Biochemist: The target is the transcriptional regulator MraZ from an Elusimicrobiota bacterium, possibly just one domain of it, and the binder is a 63-residue minibinder.

Target sequence: MPALIGRYEHALDAKNRVFVPARYRELLAAEQGRHFILSIGLDRCLYLFLPSQWEQLLTSRQEEFRLKDKRKQRAVRRVLFSNAVEAPVDEQGRILIPQELKGYAGLRKRIVMAGSGTRAELWDDALFAKEHAPAMNLFRKMSADVDL

Starting design: SEAERRLREQFNRERRAAARDTVKELRKASGGRRPKILREAREYLEIRLEIFLRNLARIRAAE

Computed backbone of the complex, before any changes:
Amino acid sequence: MPALIGRYEHALDAKNRVFVPARYRELLAAEQGRHFILSIGLDRCLYLFLPSQWEQLLTSRQEEFRLKDKRKQRAVRRVLFSNAVEAPVDEQGRILIPQELKGYAGLRKRIVMAGSGTRAELWDDALFAKEHAPAMNLFRKMSADVDL
Amino acid sequence: SEAERRLREQFNRERRAAARDTVKELRKASGGRRPKILREAREYLEIRLEIFLRNLARIRAAE
């Protein structure tokens, strides 16, 4: 299963397009896909999936989104799937961020694209910095317990 | 390194694409809109250059 990893910085252009990292485009091409799937994230960010990764979500087998309360799980899936769009990659390697998704994630000019393995996350640069400091602190505190 | 070369090639393609987009917008625009188009193009390229230099530094530090 391919993995979206690494941290990349980029910018939205005047038409709300952002370049996708070359490595991510290579993975898309390797599975013969022509579009990513873009949706809202659980945090104030967007999620970007390869088609194969998106198919994993459709099976309800993703442990990251598994909840004990089935009603809550159905609600989370509904929001995630109903806000998802196909994001075709243009000839220059860019995807369009629809205005509604841009607004949800608070995206401005500077974008951080961070791989999390089963997806990538698109963040406003400033919001990412605010989220990253607490997450890095948590990682340091829990590093002895992480099985990597 | 291969990672540096790929980053430079991607940056050059992006820069040329941005230039072509700017030319297209200037050709379509009335004279009153041209200063805004140029300002936005300049701001975008300044951000991209800054990001490119940071990414290059990260690659070099990892090597």
């Amino acid at each position: 299963m391919p993995a979206l990893i690494g941290r990349y910085e980029h910018a939205l252009d005047a038409k709300n397009r952002v370049f996708v990292p070359a490595r991510y485009r290579e993975l898309l091409a390797a599975e013969q896909g022509r579009h990513f799937i873009l949706s809202i994230g659980l945090d104030r960010c967007l999620y970007l999936f390869l088609p194969s990764q998106w198919e994993q979500l459709l099976t309800s087998r993703q442990e990251e989104f598994r909840l004990k309360d089935k009603r809550k799980q159905r609600a989370v899936r509904r929001v995630l799937f109903s806000n998802a769009v196909e994001a075709p990659v243009d000839e220059q390697g860019r995807i369009l961020i629809p205005q509604e998704l841009k607004g949800y994630a608070g995206l401005r000019k500077r974008i951080v694209m961070a791989g999390s393995g089963t997806r990538a996350e698109l963040w406003d640069d400033a919001l990412f910095a605010k989220e990253h400091a607490p997450a890095m602190n948590l990682f340091r505190k829990m590093s002895a317990d992480v099985d990597l | 390194s291969e990672a540096e070369r790929r980053l430079r090639e991607q940056f050059n393609r992006e820069r040329r694409a941005a230039a072509r987009d700017t030319v297209k917008e200037l050709r379509k625009a009335s004279g009153g809109r041209r200063p805004k188009i140029l300002r936005e193009a300049r701001e975008y390229l300044e951000i991209r250059l800054e990001i490119f230099l940071r990414n290059l530094a990260r690659i070099r530090a990892a090597e």

How does the binder sit?

Structural biologist: Every structure and binding outcome here is computed; none comes from measurement. The binder lays two helices across strands and loops of MraZ. The first runs past the target's Phe19 and Gln92, and its Asp21 forms salt bridges with the target's Arg17 and Arg94. On the second, Tyr44, Ile47 and Ile51 pack around the target's Ala11, while Glu50 and Arg54 pair with the target's Arg110 and Glu9, respectively. We compare each candidate with the reference, the best design so far, beginning with this one.

Biochemist: Is mutating the binder's arginine 54 to phenylalanine something I'd regret ordering?

Structural biologist: Probably; predicted binding gets much worse, and the candidate finds no reliable placement. Arg54 sits between the target's Glu9, which attracts it, and Arg110, which shares its charge. An uncharged ring can form a salt bridge with neither, which may explain the loss.

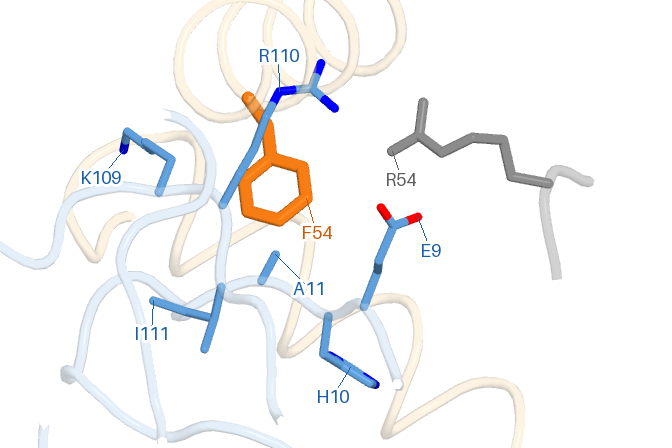
Arginine 54 to phenylalanine, overlaid on the reference pose near the target's Glu9 and Arg110, with the old side chain gray, the new one orange and target residues blue. Each close-up shows one of several predicted models, with close polar atoms joined by dashes; a bond that most other predictions lack is treated as absent in the text.

Biochemist: Is the effect of glutamate 50 to isoleucine on affinity positive, negative or null?

Structural biologist: Strongly negative in the prediction, with no dependable pose. Isoleucine removes the second helix's salt bridge to the target's Arg110, presumably leaving that charge facing hydrocarbon.

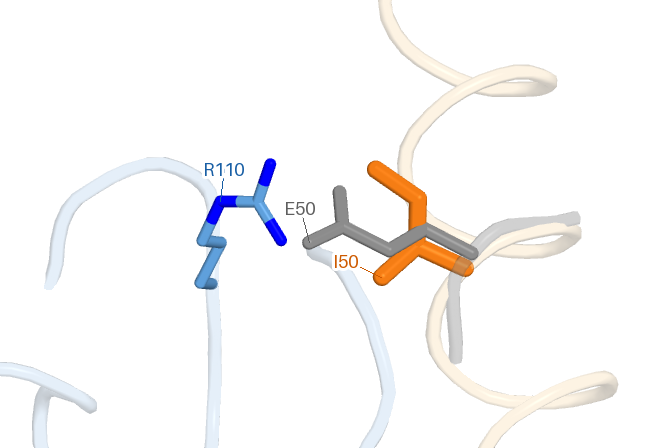
Glutamate 50 to isoleucine, overlaid on the reference pose beside the target's Arg110.

Biochemist: How's binding affected by isoleucine 51 to arginine together with arginine 54 to threonine?

Structural biologist: Very negatively, the model says, and the docking becomes uncertain. A long, charged side chain replaces one that packs against the target's Glu9 and His10, while threonine gives up the salt bridge to Glu9. Either mutation could be responsible.

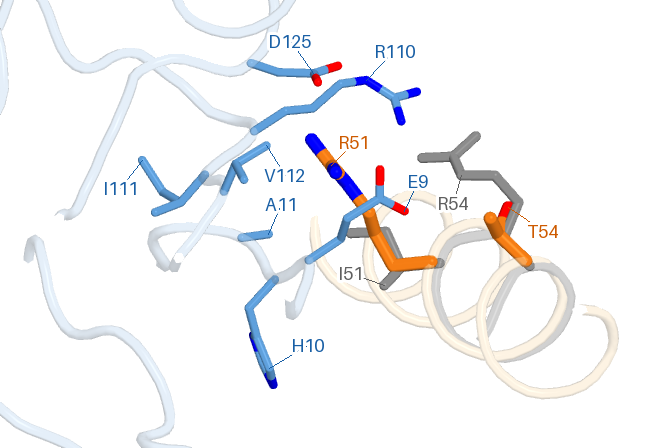
Isoleucine 51 to arginine and arginine 54 to threonine, overlaid on the reference pose near the target's Glu9, His10 and Arg110.

Biochemist: On the first helix, is glutamate 14 to leucine plus aspartate 21 to asparagine tolerated?

Structural biologist: No, much of the predicted affinity is lost, along with any trustworthy pose. In the reference, Glu14 hydrogen-bonds to the target's His10 and lies against Phe19, and Asp21 pairs with the target's Arg17 and Arg94. Both negative charges go at once, so I can't divide the blame.

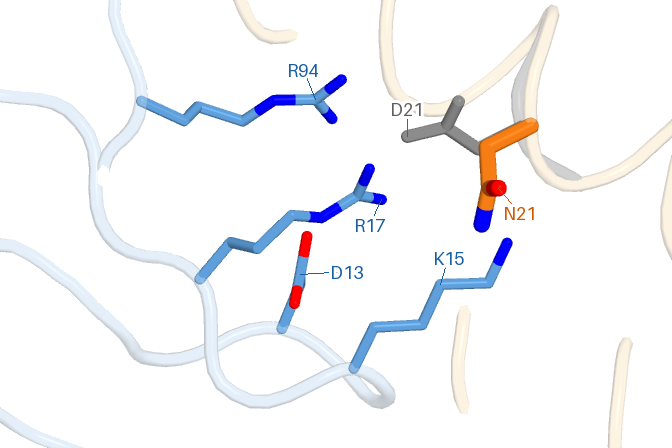
Aspartate 21 to asparagine, overlaid on the reference pose near the target's Asp13, Arg17 and Arg94.

Biochemist: In the model, does lysine 28 to serine tighten or loosen the complex?

Structural biologist: Neither; the modelled binding is about the same. Lys28, on the first helix, sits near the target's like-charged Lys15, whereas serine makes no lasting contact. That repulsion seems to cost little. We keep the reference.

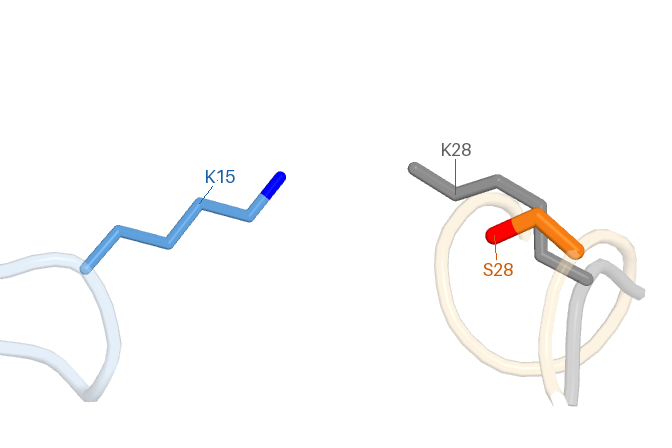
Lysine 28 to serine, with the target's Lys15.

Biochemist: True or false: arginine 13 to tyrosine would outperform the reference.

Structural biologist: True, it is predicted to bind better. Arg13, on the first helix, lies near the target's Arg25, positive against positive. Tyrosine instead packs against the target's Phe19 and Gln92 and hydrogen-bonds to Gln92. A ring with a polar tip seems well suited to that partly aromatic, partly polar patch. This becomes the reference.

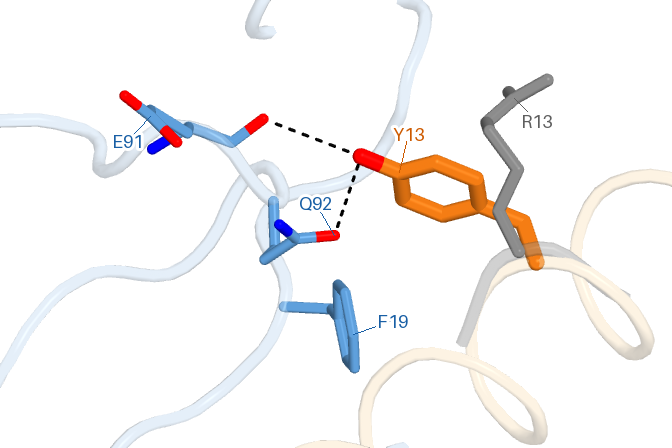
Arginine 13 to tyrosine, with the target's Phe19, Glu91 and Gln92.

Biochemist: Would I regret ordering alanine 17 to methionine with glutamate 50 to asparagine?

Structural biologist: Probably; computed binding gets worse. Ala17 rests against the target's Gln92, and methionine reaches Phe19 as well, but the binder's Arg20 loses its hydrogen bond to Gln92. Meanwhile Asn50 only grazes the target's Arg110, where glutamate makes a salt bridge. Losing that pairing is a plausible cost, though this candidate doesn't isolate it.

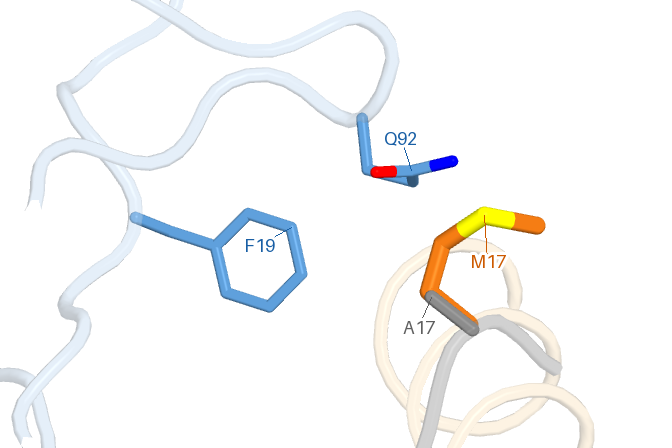
Alanine 17 to methionine, with the target's Phe19 and Gln92.

Biochemist: Aspartate 21 to alanine with isoleucine 47 to alanine: positive, negative or null?

Structural biologist: Heavily negative for predicted affinity, and no convincing arrangement emerges. The first helix gives up its salt bridges to the target's Arg17 and Arg94, and the second loses the side chain that packs against the target's Lys109 and Arg110. Either loss, or both, could unseat it.

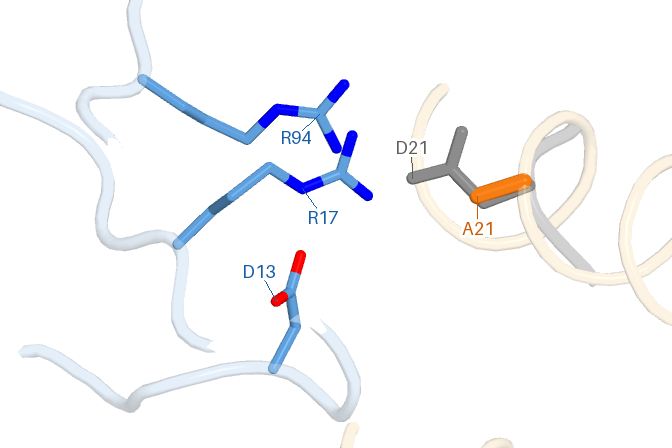
Aspartate 21 to alanine, overlaid on the reference pose near the target's Asp13, Arg17 and Arg94.

Biochemist: How's binding affected by alanine 17 to phenylalanine?

Structural biologist: Negatively, in the prediction. The ring packs against the target's Gln92, as alanine already does. The binder's Glu40 picks up contact with the target's Ala14, but the hydrogen bond from Arg20 to Gln92 disappears again. I suspect that bulk here disturbs how the first helix sits.

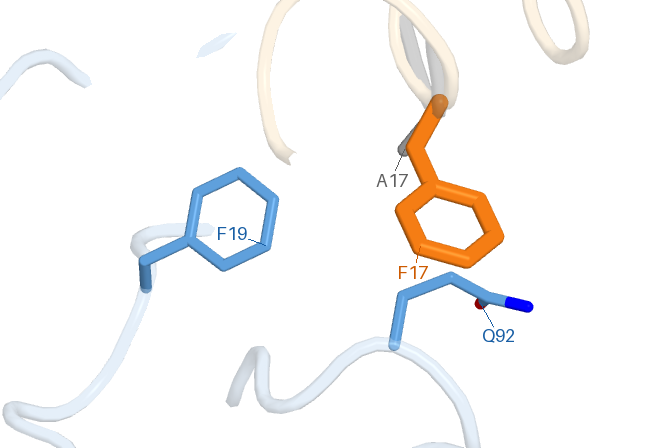
Alanine 17 to phenylalanine, with the target's Phe19 and Gln92.

Biochemist: Is tyrosine 13 to methionine tolerated without loss of affinity?

Structural biologist: No, predicted affinity falls. Methionine still touches the target's Phe19 but neither packs against Gln92 nor hydrogen-bonds to it. A new hydrogen bond from the binder's Gln10 to the target's Arg25 apparently doesn't compensate.

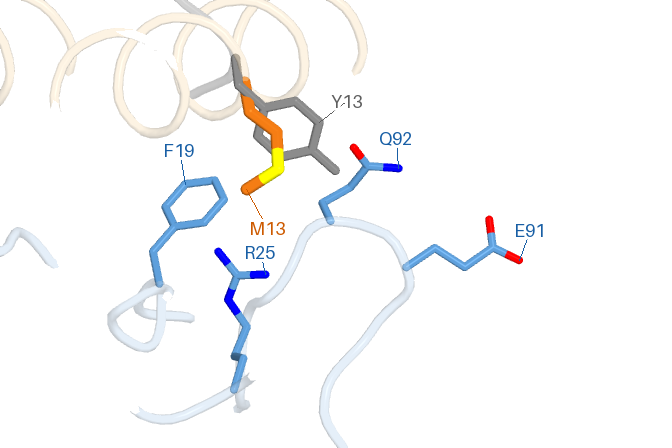
Tyrosine 13 to methionine, with the target's Phe19, Arg25, Glu91 and Gln92.

Biochemist: Does alanine 18 to methionine with asparagine 55 to glycine tighten or loosen the modelled complex?

Structural biologist: It tightens it. On the first helix, Met18 brushes the target's Asp13 and Arg94, where alanine has no regular contact. On the second, glycine drops asparagine's faint touch on the target's Glu9. Elsewhere, the binder's Glu40 and Ile51 gain packing on the target's Ala14 and Ala11, respectively, and Lys28 is no longer close to the target's Lys15. The binder may be seated better, but I can't credit either mutation alone. Both enter the reference.

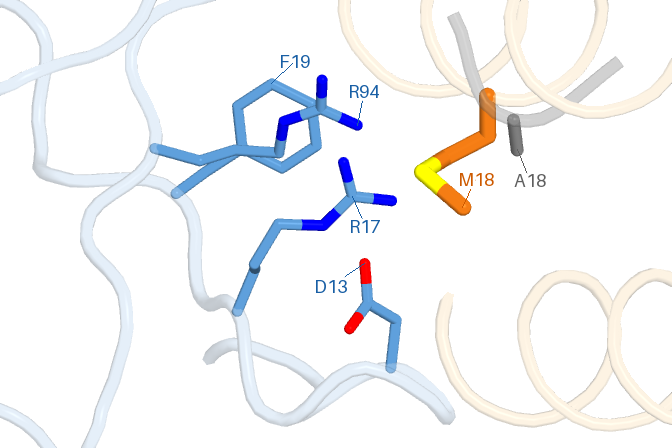
Alanine 18 to methionine, with the target's Asp13, Arg17, Phe19 and Arg94.

Biochemist: True or false: arginine 20 to valine with arginine 54 to glutamate would beat the reference.

Structural biologist: False, the two are predicted roughly to tie, so the reference stays. Val20 gives up the hydrogen bond to the target's Gln92, which suggests that bond isn't essential. Glu54 swaps partners, pairing with the target's Arg110 and facing the like charge of Glu9. So position 54 may accept either charge, unlike the neutral phenylalanine, although the two mutations could be offsetting each other.

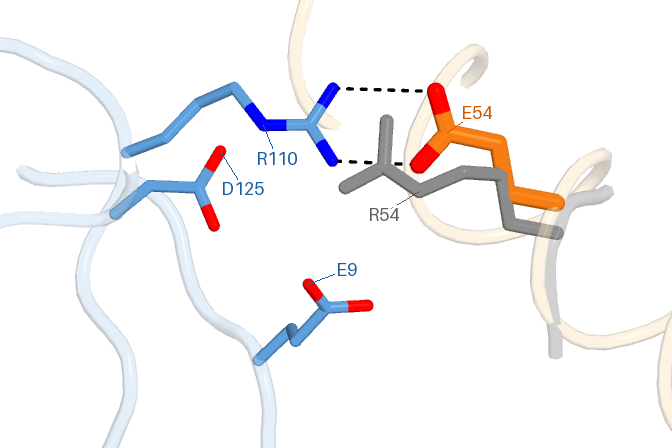
Arginine 54 to glutamate, with the target's Glu9, Arg110 and Asp125.

Biochemist: Is glutamate 14 to glutamine an order I'd regret?

Structural biologist: Probably; binding is expected to weaken. Both side chains lie against the target's Phe19, but the binder's Ile51 loses its packing on the target's Ala11. Since their shapes are so alike, the charge may matter, though the contacts don't show how.

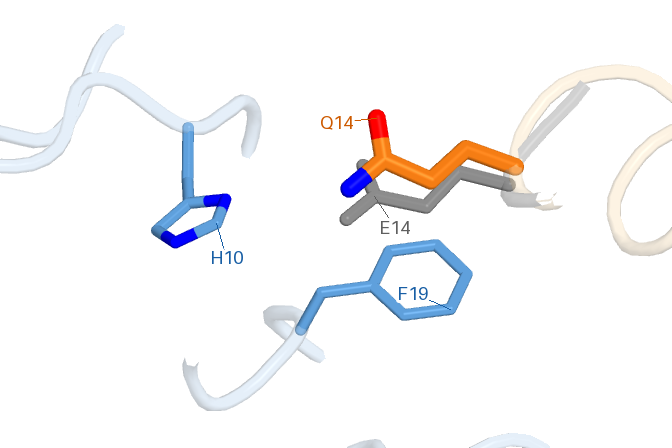
Glutamate 14 to glutamine, with the target's His10 and Phe19.

Biochemist: Is the effect of isoleucine 47 to phenylalanine positive, negative or null?

Structural biologist: Sharply negative for computed affinity, and the model can't place the binder with confidence. Ile47 packs against the target's Lys109 and Arg110, whose side chains have long hydrocarbon stems. A broad, rigid ring probably doesn't fit that space.

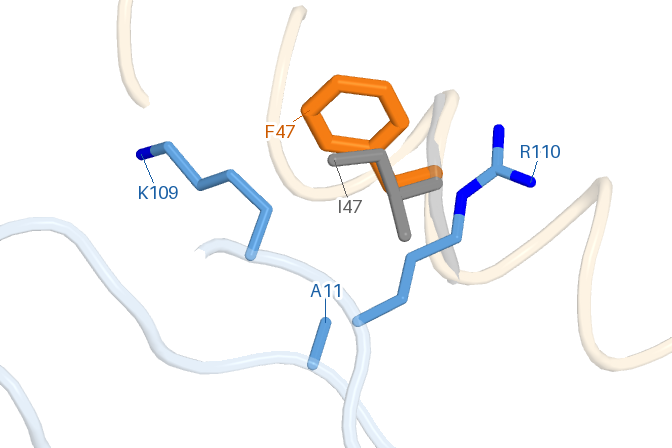
Isoleucine 47 to phenylalanine, with the target's Ala11, Lys109 and Arg110.

Biochemist: How does binding respond to glutamate 14 to aspartate?

Structural biologist: Negatively, by prediction. Aspartate keeps the charge and the contact with the target's Phe19, and the binder's Glu25 even gains packing on the target's Lys15. The contacts don't explain the drop; perhaps glutamate's extra reach counts too.

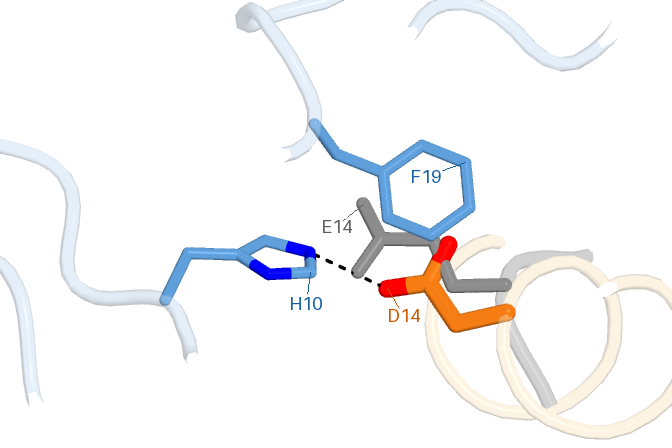
Glutamate 14 to aspartate, with the target's His10 and Phe19.

Biochemist: Is glutamate 14 to lysine tolerated?

Structural biologist: No, predicted affinity drops steeply, and there's no credible pose. This reverses the charge of the side chain resting on the target's Phe19. Taken with glutamine and aspartate, it suggests the site prefers both a negative charge and glutamate's length.

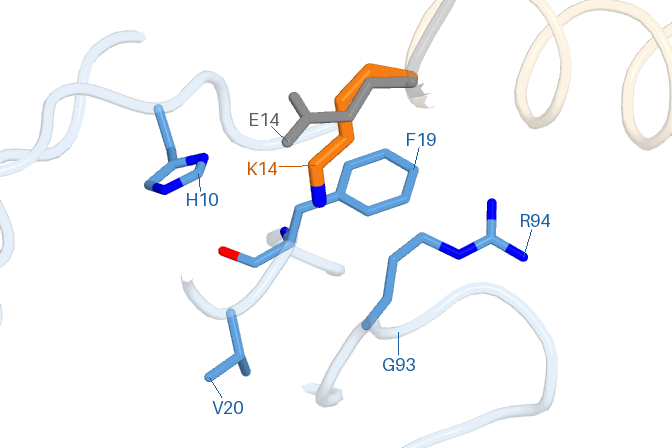
Glutamate 14 to lysine, overlaid on the reference pose near the target's His10, Phe19 and Arg94.

Biochemist: Now that the reference carries Met18 and Gly55, does tyrosine 13 to methionine tighten or loosen the complex?

Structural biologist: It loosens the modelled complex. Tyrosine packs against the target's Phe19 and Gln92 and hydrogen-bonds to the Gln92 backbone; here methionine holds no stable contact at all. The binder's Gln10 again bonds to the target's Arg25, but Ile51 comes off the target's Ala11 and Lys28 returns toward the target's Lys15. In both backgrounds, a flexible hydrophobic chain seems a poor substitute for the ring and hydroxyl.

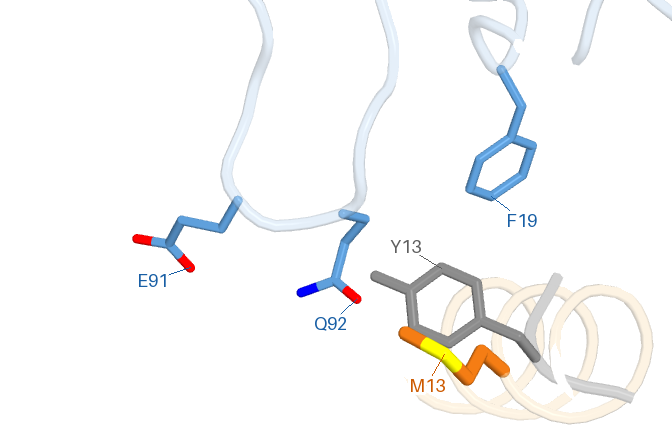
Tyrosine 13 to methionine, with the target's Phe19, Glu91 and Gln92.

Biochemist: True or false: arginine 48 to asparagine would outperform the reference.

Structural biologist: True, it should bind better according to the model. Arg48, on the second helix, hydrogen-bonds to the target's His10 in the starting design but has no persistent contact in the current reference. Asparagine only skims the target's Ala11. The visible gain is at the binder's Gln10, which now hydrogen-bonds to the backbone of the target's Glu9 and packs against His10. The benefit may be indirect, with the shorter side chain leaving more room. This is the new reference.

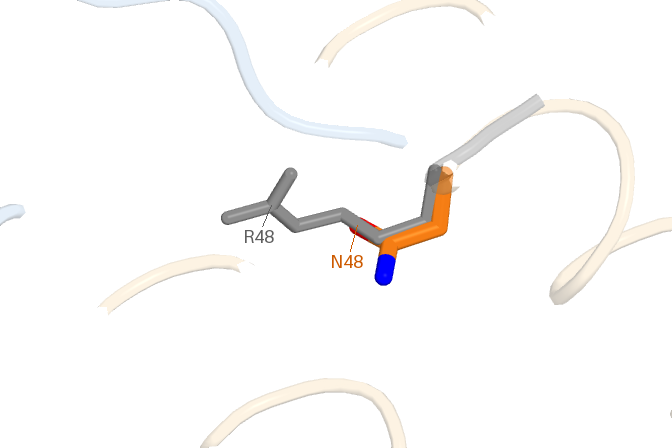
Arginine 48 to asparagine, with no target residue close enough to be drawn.

Biochemist: Would I regret ordering glutamate 40 to aspartate?

Structural biologist: Not really; predicted binding is essentially unchanged. Either acid on the second helix packs against the target's Ala14, so length seems to matter little here. The reference keeps glutamate.

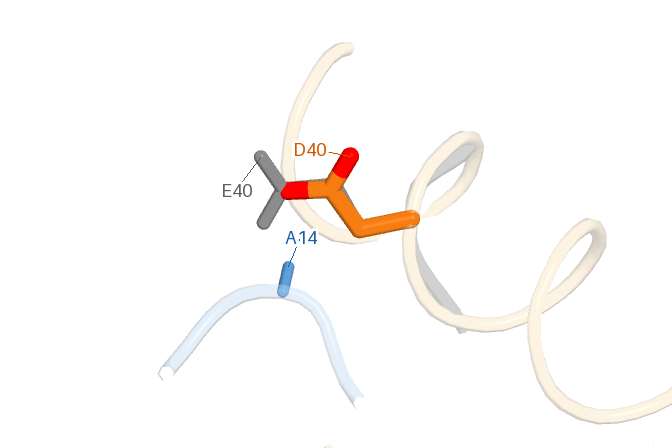
Glutamate 40 to aspartate, with the target's Ala14.

Biochemist: Which design comes out best overall?

Structural biologist: The one carrying arginine 13 to tyrosine, alanine 18 to methionine, arginine 48 to asparagine and asparagine 55 to glycine. It is predicted to bind far better than the starting design, and its interface is modelled with confidence.

Final design: SEAERRLREQFNYERRAMARDTVKELRKASGGRRPKILREAREYLEINLEIFLRGLARIRAAE

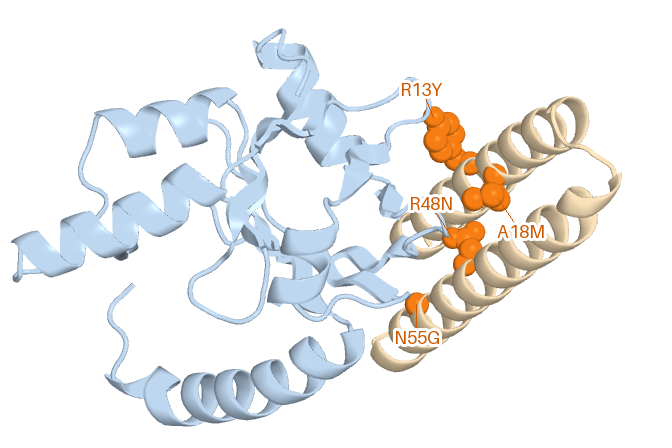
The whole final complex, with the target pale blue, the binder pale orange and the side chains that differ from the start shown as orange spheres.

Biochemist: So what does this target want from a binder?

Structural biologist: On the first helix, the predictions favor tyrosine at 13, against the target's Phe19 and Gln92; glutamate at 14, against Phe19 and hydrogen-bonded to His10; and a small residue at 17. Asp21 pairs with the target's Arg17 and Arg94 and looks worth keeping, though no candidate changes it alone.

On the second helix, they favor isoleucine at 47, against the target's Lys109 and Arg110, with Tyr44 and Ile51 supplying packing around the target's Ala11. They also favor glutamate at 50 for the target's Arg110, a charged residue at 54 between that arginine and Glu9, and asparagine over arginine at 48. Met18 and Gly55 are supported only as a pair, while positions 28 and 40, and perhaps 20, have some freedom.

The predictions argue against aromatic bulk at 17, 47 or 54, methionine at 13, removing the charge at 50, and shortening, neutralizing or reversing the acid at 14.